Designing a nanobody against the flagellar chaperone FliS

The target is the flagellar secretion chaperone FliS from Bacillales: MINSPYQKYQQSSVQTATSSQLVIMLYEGAIRFTKAGIEGIKKRNYEMANNNLKKAQAIIHELIASLNHNYEISKNLVVIYEYMLHLLIQSNVKKDEALANEVLEHLSELREAWKQAAKQSVGQLQTGAGSF

The starting nanobody, numbered sequentially along its chain, is: QVQLVESGGGLVQAGGSLRLSCAASGSNVQFFRMGWYRQAPGKQRELVAAINVLGITEYADSVKGRFTLSRDNAKNTVYLQMNSLKPEDTAVYYCNVRKKTDYWGQGTQVTVSS

In silico complex, binder last:
């Protein structure tokens, strides 16, 4: 890590904007796969449910693996990501769409929160504030 | 099914401080946007402060620098620390959590005398 506050500010701001766009795209992918998994459950197409719910889990694993643990926010994200993995696994095992619908609610909240973070990071770049 | 209970309101002189609490029950709210709104007589309910799942806060311009929102996930509670209170802050303050729909508390009265 570069140790100068100025260089950390520049690097953090650039990485935050790019990271927010990539994270939002991952949330959107997880939403799509979770919705397709729910449709599989509704139609009793358990191959469709299994395949799509596992793809959603893979995206959540990727989100966990990409966390920068130097930031306090990563502790909060690990908690909700692991909870969503639990819900996805249980939804698939039990063929219970209500558990997967709860995952959609959390993914939507996370997506909106990252959009807000991206807006604040752009403003903070002009003022020299940090980012994720 | 979320139930929200506000507390900490009351009468305070201008320049004083109050701390509002909102305890949530019925579900864990730590993963959702929570906030405080206020409504003065004859006015529309307006956002005062909100905190999202990432811990990012937003404040109304009229309260920036004076009010601080915090969240205690272990207690399922959000707090609004209100400093340097002005008569214009007089209102009923409502706690809110945004899920599929908005859930509201019953409100707590804050009265700031000059």
């Amino acid at each position: 890590m570069i140790n100068s506050p100025y260089q950390k500010y520049q690097q953090s701001s650039v990485q935050t904007a790019t990271s927010s766009q990539l994270v939002i795209m991952l949330y959107e992918g997880a939403i799509r796969f979770t919705k397709a998994g729910i449709e599989g459950i509704k139609k009793r197409n358990y191959e469709m449910a299994n395949n799509n719910l596992k793809k959603a889990q893979a995206i959540i694993h990727e989100l966990i693996a990409s966390l920068n643990h130097n930031y306090e926010i990563s502790k909060n994200l690990v908690v909700i990501y692991e909870y969503m993995l639990h819900l996805l696994i249980q939804s698939n095992v039990k063929k219970d769409e209500a558990l997967a619908n709860e995952v959609l609610e959390h993914l939507s909240e996370l997506r909106e929160a990252w959009k807000q973070a991206a807006k604040q990071s752009v403003g903070q770049l002009q003022t020299g504030a940090g980012s994720f | 099914q979320v139930q929200l209970v506000e507390s900490g309101g009351g009468l305070v002189q201008a320049g004083g401080s109050l701390r509002l609490s909102c305890a949530a029950s019925g579900s864990n709210v730590q993963f959702f946007r929570m906030g405080w709104y206020r409504q003065a007589p004859g006015k529309q309910r307006e956002l005062v402060a909100a905190i999202n799942v990432l811990g990012i806060t937003e404040y109304a311009d009229s309260v920036k620098g004076r009010f601080t929102l915090s969240r205690d996930n272990a207690k399922n509670t959000v707090y609004l620390q209100m400093n340097s209170l002005k008569p214009e802050d007089t209102a009923v303050y409502y706690c809110n959590v945004r899920k599929k729909t908005d859930y509201w508390g019953q409100g707590t009265q804050v009265t700031v005398s000059s």

All structures and binding outcomes here are computer predictions, not measurements.

The first round changes the binder's isoleucine 56 to serine and threonine 57 to tyrosine, both in CDR2. The prediction is that the pair weakens binding. Ile56 packs against the target's Ala117, and the backbone of Thr57 hydrogen-bonds to the target's Gln120, but neither replacement holds a steady contact. Either loss could be responsible, and the starting design remains the running best.

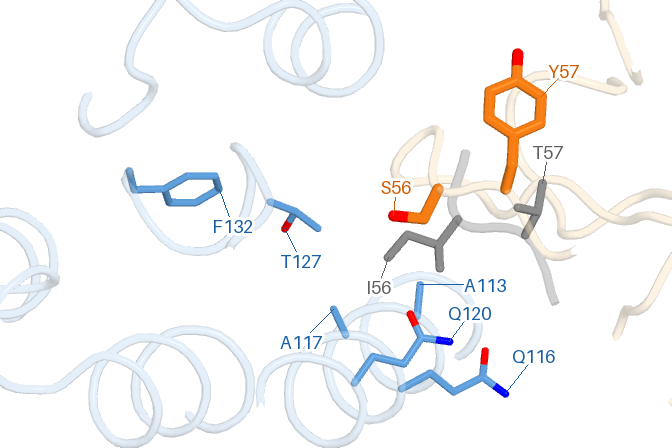
Isoleucine 56 to serine and threonine 57 to tyrosine near the target's Ala117 and Gln120, with old side chains gray, new ones orange and target residues blue. In every panel, a dashed line is a polar contact in that particular model; only those that persist from model to model count as bonds in the text.

Round two changes arginine 33 to lysine in CDR1. This variant is predicted to keep about the same affinity. Both side chains are positively charged and only graze the target's Glu109, so little changes at the interface. The mutation is not kept.

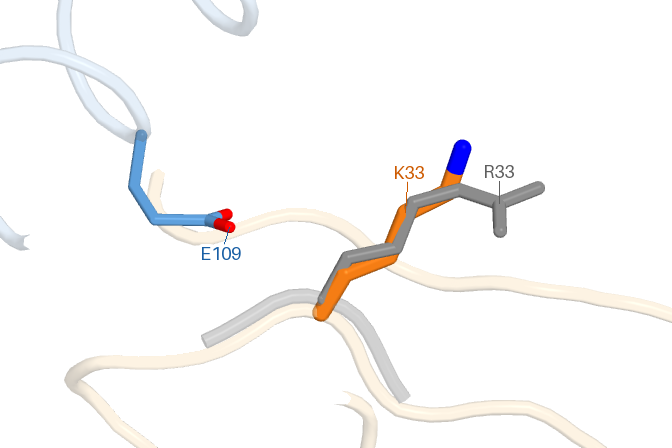
Arginine 33 to lysine beside the target's Glu109.

Round three combines phenylalanine 32 to isoleucine in CDR1 with leucine 54 to phenylalanine in CDR2. Under these mutations, predicted affinity falls sharply. In the running best, Phe32 lies against the target's Glu105, His106 and Glu109, while Leu54 occupies a hydrophobic patch formed by Ile73, Leu77, Ala113 and Trp114. The variant cannot be placed on the target with confidence, so its contacts cannot apportion the blame.

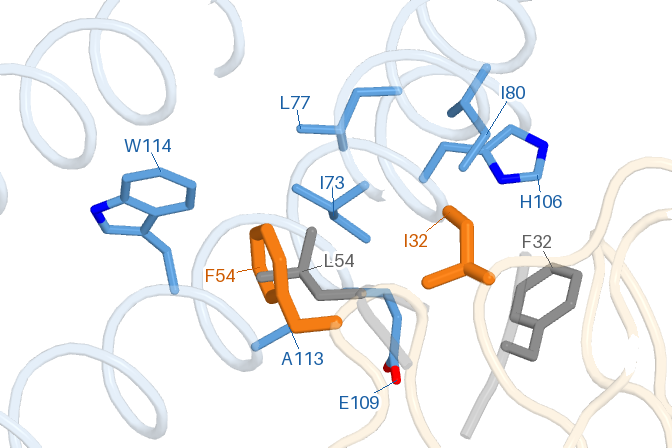
Phenylalanine 32 to isoleucine and leucine 54 to phenylalanine, with the target's Leu77, His106 and Trp114.

Round four changes leucine 54 to glycine. The expectation is that this greatly weakens binding, and no reliable binding pose emerges. Glycine has no side chain to cover the target's hydrophobic patch, and it also makes a loop more flexible. Because the mutation stands alone, it suggests that position 54 is an anchor.

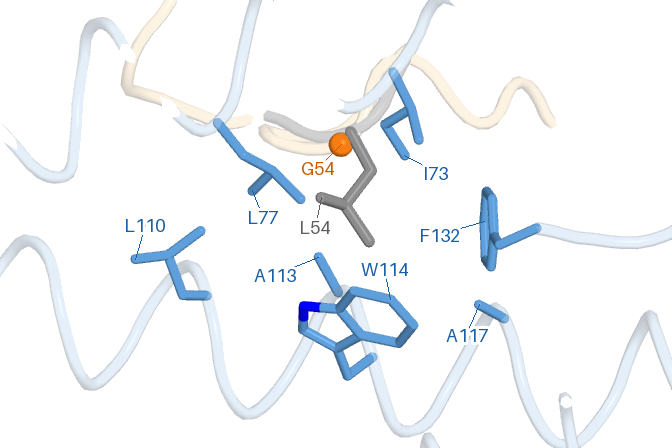
Leucine 54 to glycine, overlaid on the earlier pose, near the target's Ile73, Leu77 and Trp114.

Round five pairs phenylalanine 32 to isoleucine with valine 53 to threonine in CDR2. The variant loses predicted affinity. Ile32 only brushes the target's Glu109, giving up the ring's packing against Glu105 and His106. Thr53 retains Glu109 but loses valine's contacts with Ile80 and Leu110, plausibly because a hydroxyl suits those nonpolar neighbors less well than a methyl.

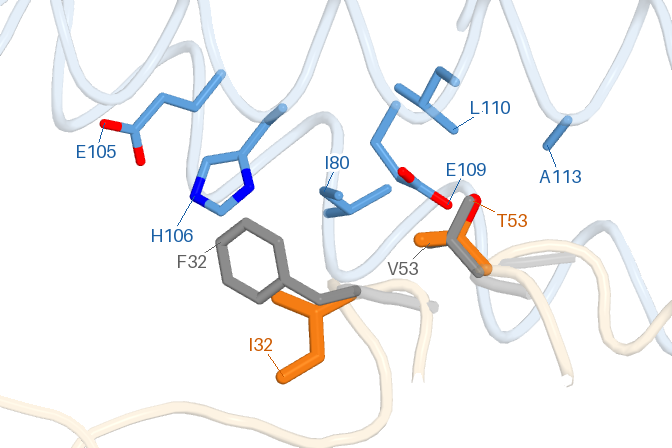
Phenylalanine 32 to isoleucine and valine 53 to threonine, with the target's Ile80, His106, Glu109 and Leu110.

Round six makes leucine 54 to phenylalanine alone. Under this mutation, computed affinity hardly moves. The ring keeps leucine's contacts and adds the target's Leu110, while the binder's Val53 loses Leu110 and gains a backbone hydrogen bond to Glu109. The patch apparently accepts either large hydrophobic residue, which points to Ile32, alone or in combination, as the problem in round three. Leucine stays.

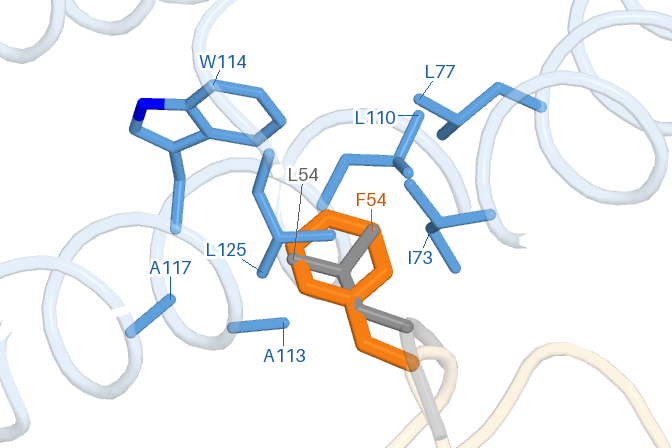
Leucine 54 to phenylalanine among the target's Ile73, Leu77, Leu110 and Trp114.

Round seven combines phenylalanine 32 to isoleucine with lysine 99 to threonine in CDR3. The prediction is that binding becomes much weaker. Ile32 makes no lasting contact. Lys99 only grazes the target's Glu105, and Thr99 likewise just brushes Glu105 and Glu109. Removing a positive charge near these glutamates may compound the loss of the ring.

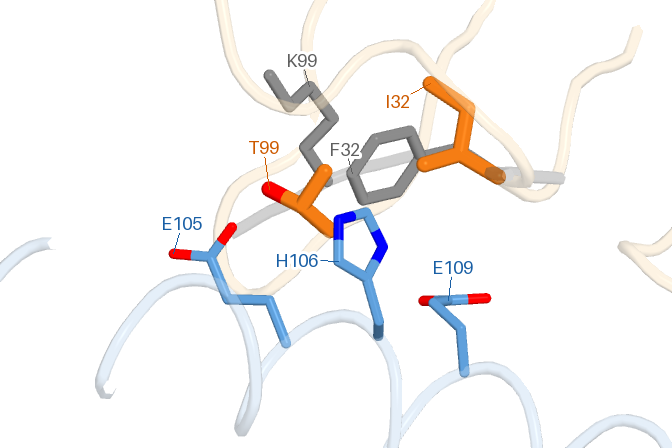
Phenylalanine 32 to isoleucine and lysine 99 to threonine, facing the target's Glu105, His106 and Glu109.

Round eight changes glutamine 30 to arginine in CDR1 and lysine 99 to arginine. This variant gains predicted affinity. Where Gln30 only grazes the target's Val79, Arg30 packs against it and hydrogen-bonds to Asn76. Arg99 turns a glancing contact with Glu105 into a salt bridge. Arginine's reach and broad charged tip probably help, although the two contributions cannot be separated. The variant becomes the running best.

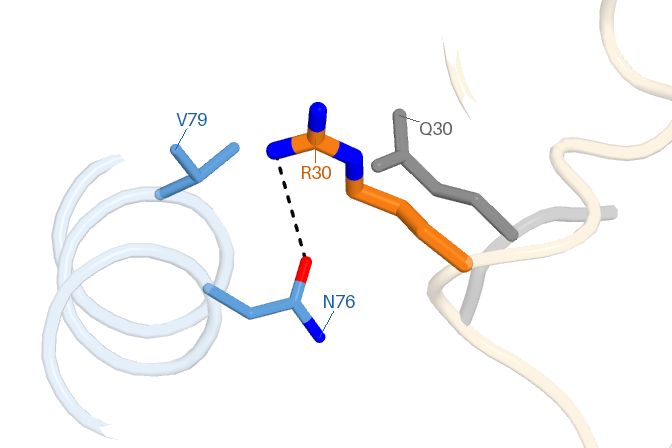
Glutamine 30 to arginine beside the target's Asn76 and Val79.

Round nine tries phenylalanine 32 to leucine and threonine 57 to serine. Under this pair, modelled affinity moves downward. Leu32 loses the packing against the target's Glu105 and His106, and Ser57 merely brushes Gln116 and Gln120, without threonine's backbone hydrogen bond. The binder's Arg33 also loses a backbone hydrogen bond to Glu109 that it makes in the running best. Leucine, like isoleucine, seems a poor substitute for a flat ring here.

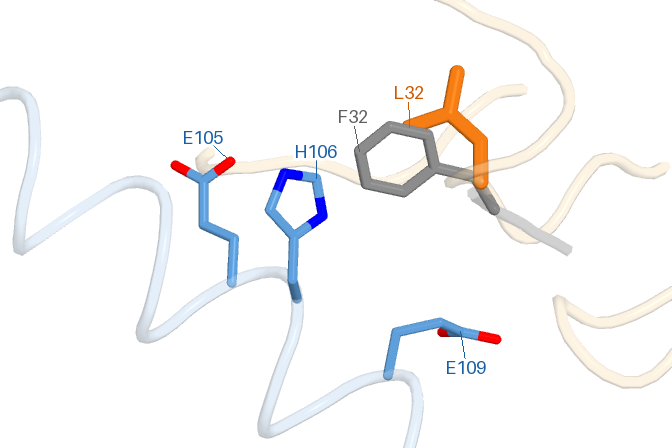
Phenylalanine 32 to leucine opposite the target's Glu105, His106 and Glu109.

Round ten changes asparagine 52 to glycine in CDR2. The expectation is that this weakens binding. Asn52 packs against the target's Ala113 and hydrogen-bonds to Gln116, and glycine does neither. The binder's Arg30 gains packing against Asn76 and Ile80 while Phe31 loses Val79, an exchange that apparently does not compensate.

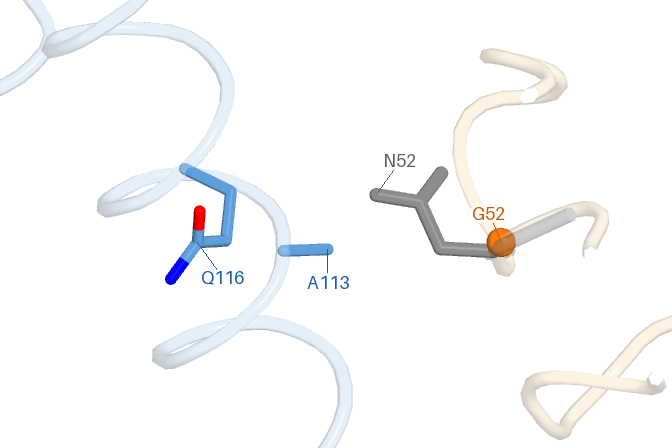
Asparagine 52 to glycine near the target's Ala113 and Gln116.

Round eleven changes isoleucine 56 to lysine. The variant is predicted to lose affinity. Ile56 packs against the target's Gln116 and Ala117, whereas Lys56 only brushes Gln120, and the binder's Asn52 loses its hydrogen bond to Gln116. Gains around Asn76 do not offset this. The uncharged surface beside position 56 probably prefers a nonpolar side chain.

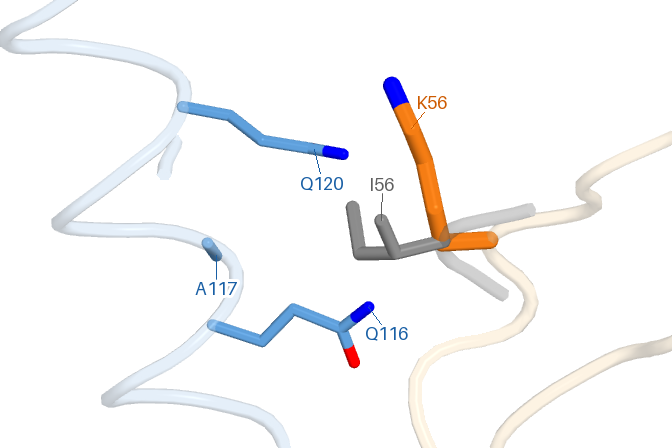
Isoleucine 56 to lysine beside the target's Gln116, Ala117 and Gln120.

Round twelve combines leucine 54 to arginine, isoleucine 56 to threonine and arginine 99 to lysine. Under these mutations, predicted affinity drops steeply, and no dependable pose remains. Together they put a charge at the hydrophobic anchor, shrink the side chain facing the target's Ala117 and replace the arginine that pairs with Glu105. Each could contribute, and the running best stands.

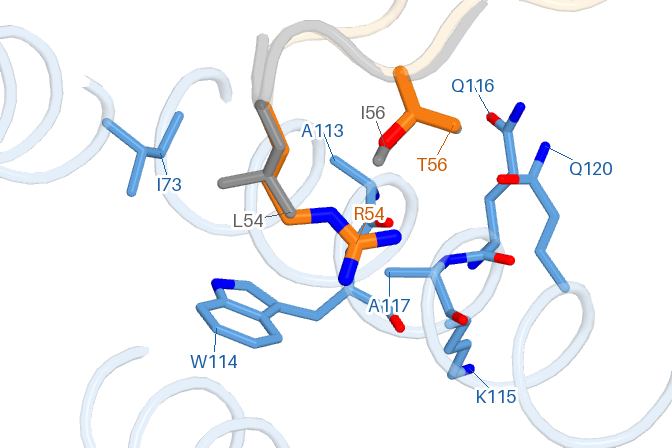
Leucine 54 to arginine and isoleucine 56 to threonine, overlaid on the earlier pose, near the target's Ile73, Trp114 and Ala117.

Round thirteen returns to arginine 33 to lysine, now alongside Arg30 and Arg99. The prediction is that it strengthens binding. Both residues make the same backbone hydrogen bond to the target's Glu109, so local contacts do not explain the gain. Elsewhere, the binder's Arg30 picks up Ile80, its framework residue Asn73 hydrogen-bonds to Asn76, and Phe31 loses Val79. A mutation that is neutral in round two can thus matter in another background, and this variant becomes the running best.

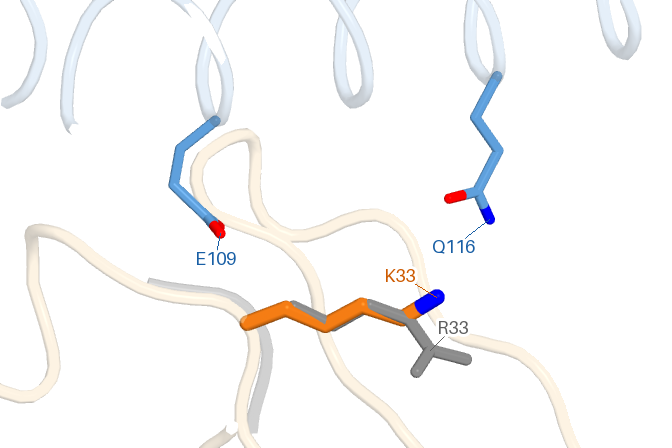
Arginine 33 to lysine with the target's Glu109 and Gln116.

Round fourteen makes asparagine 28 to isoleucine in CDR1, phenylalanine 32 to tryptophan and isoleucine 56 to leucine. The variant gains computed affinity. Position 28 has no steady contact before or after. Trp32 lays a larger ring against the target's Glu105, His106 and Glu109, and Leu56 keeps Gln116 and Ala117 while reaching Gln120. The binder's Val53 gains packing against Glu109, and Arg99 loses some against Glu105. Better surface coverage is a plausible cause, though no single mutation can be credited. All three are carried forward.

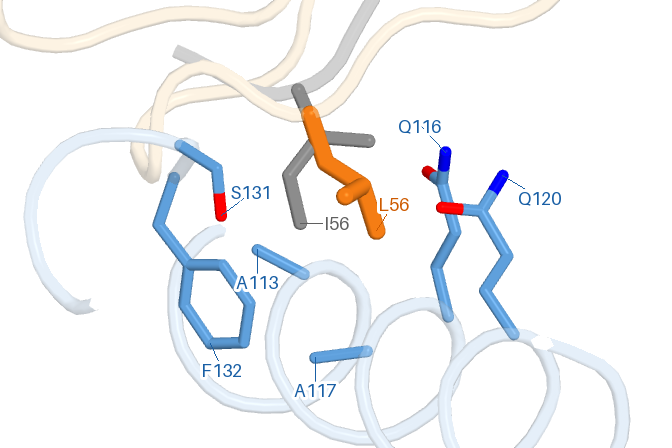
Isoleucine 56 to leucine near the target's Gln116, Ala117 and Gln120.

Round fifteen tries tryptophan 32 to tyrosine, valine 53 to methionine and glutamate 58 to serine in CDR2. Under this set, predicted affinity declines. Tyr32 keeps the ring contacts and hydrogen-bonds to the target's Glu105, while Met53 adds packing against Ile80 and a backbone hydrogen bond to Asn76. Position 58 stays marginal. The binder's Lys33 loses its bond to Glu109, but the contacts do not clearly explain the decline, and the variant is set aside.

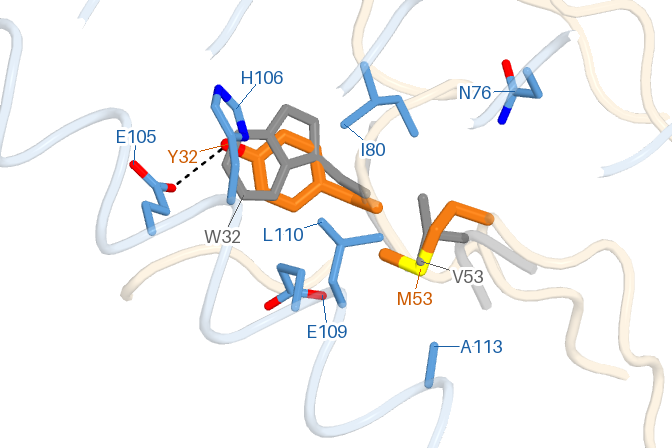
Tryptophan 32 to tyrosine and valine 53 to methionine, with the target's Asn76, Ile80, Glu105 and Glu109.

Round sixteen changes arginine 30 to threonine and phenylalanine 31 to tyrosine in CDR1. The expectation is that binding weakens greatly. Arg30 engages the target's Asn76, Val79 and Ile80, and Phe31 packs against Ile80, Tyr83 and His106, but neither replacement holds a contact. The pose shifts, and the binder's Lys33, Asn52 and Val53 also lose interactions. Threonine may be too short, or tyrosine's hydroxyl may not fit.

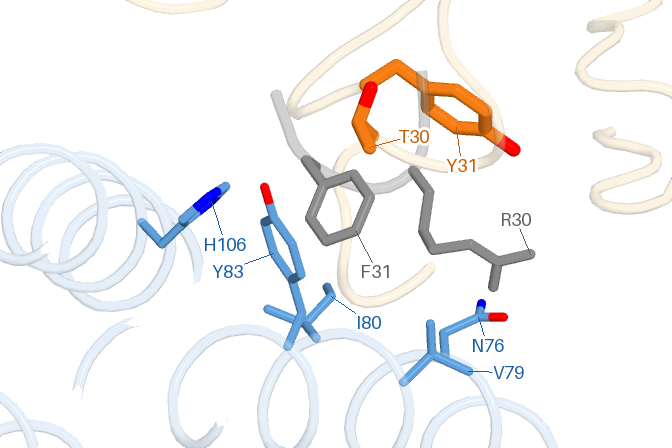
Arginine 30 to threonine and phenylalanine 31 to tyrosine, facing the target's Asn76, Ile80 and Tyr83.

The best design overall comes from round fourteen: QVQLVESGGGLVQAGGSLRLSCAASGSIVRFWKMGWYRQAPGKQRELVAAINVLGLTEYADSVKGRFTLSRDNAKNTVYLQMNSLKPEDTAVYYCNVRRKTDYWGQGTQVTVSS

It differs from the start at Ile28, Arg30, Trp32, Lys33, Leu56 and Arg99, and is predicted to bind far better, with a confidently modelled interface.

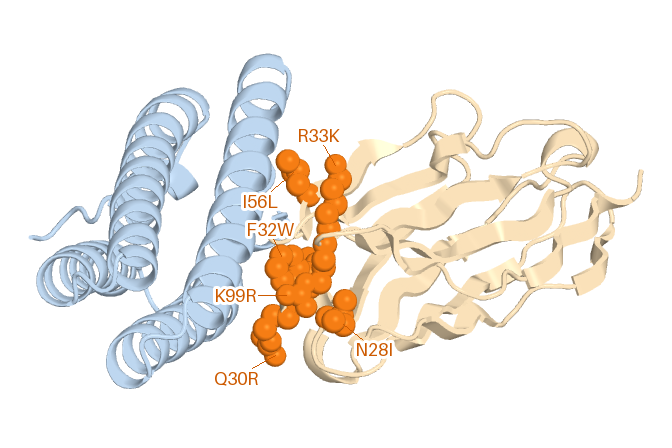
The final complex, with the target pale blue, the binder pale orange and side chains that differ from the start as orange spheres.

Against this helical surface of FliS, the predictions favor a large hydrophobic anchor, leucine or phenylalanine, at binder position 54, facing the target's Ile73, Leu77, Ala113 and Trp114. They favor nonpolar support from Val53 and Leu56, phenylalanine at 31 against the target's Ile80 and Tyr83, and tryptophan or phenylalanine at 32 against His106 and its neighboring glutamates. The preferred polar links run from the binder's Arg30 to Asn76, Arg99 to Glu105 and Asn52 to Gln116, with backbone bonds from Lys33 to Glu109 and Thr57 to Gln120. The predictions argue against glycine at 52 or 54 and lysine at 56. On evidence from combined mutations only, they also disfavor aliphatic residues at 32, a charge at 54, small polar residues at 56, and replacing Arg30 and Phe31 together.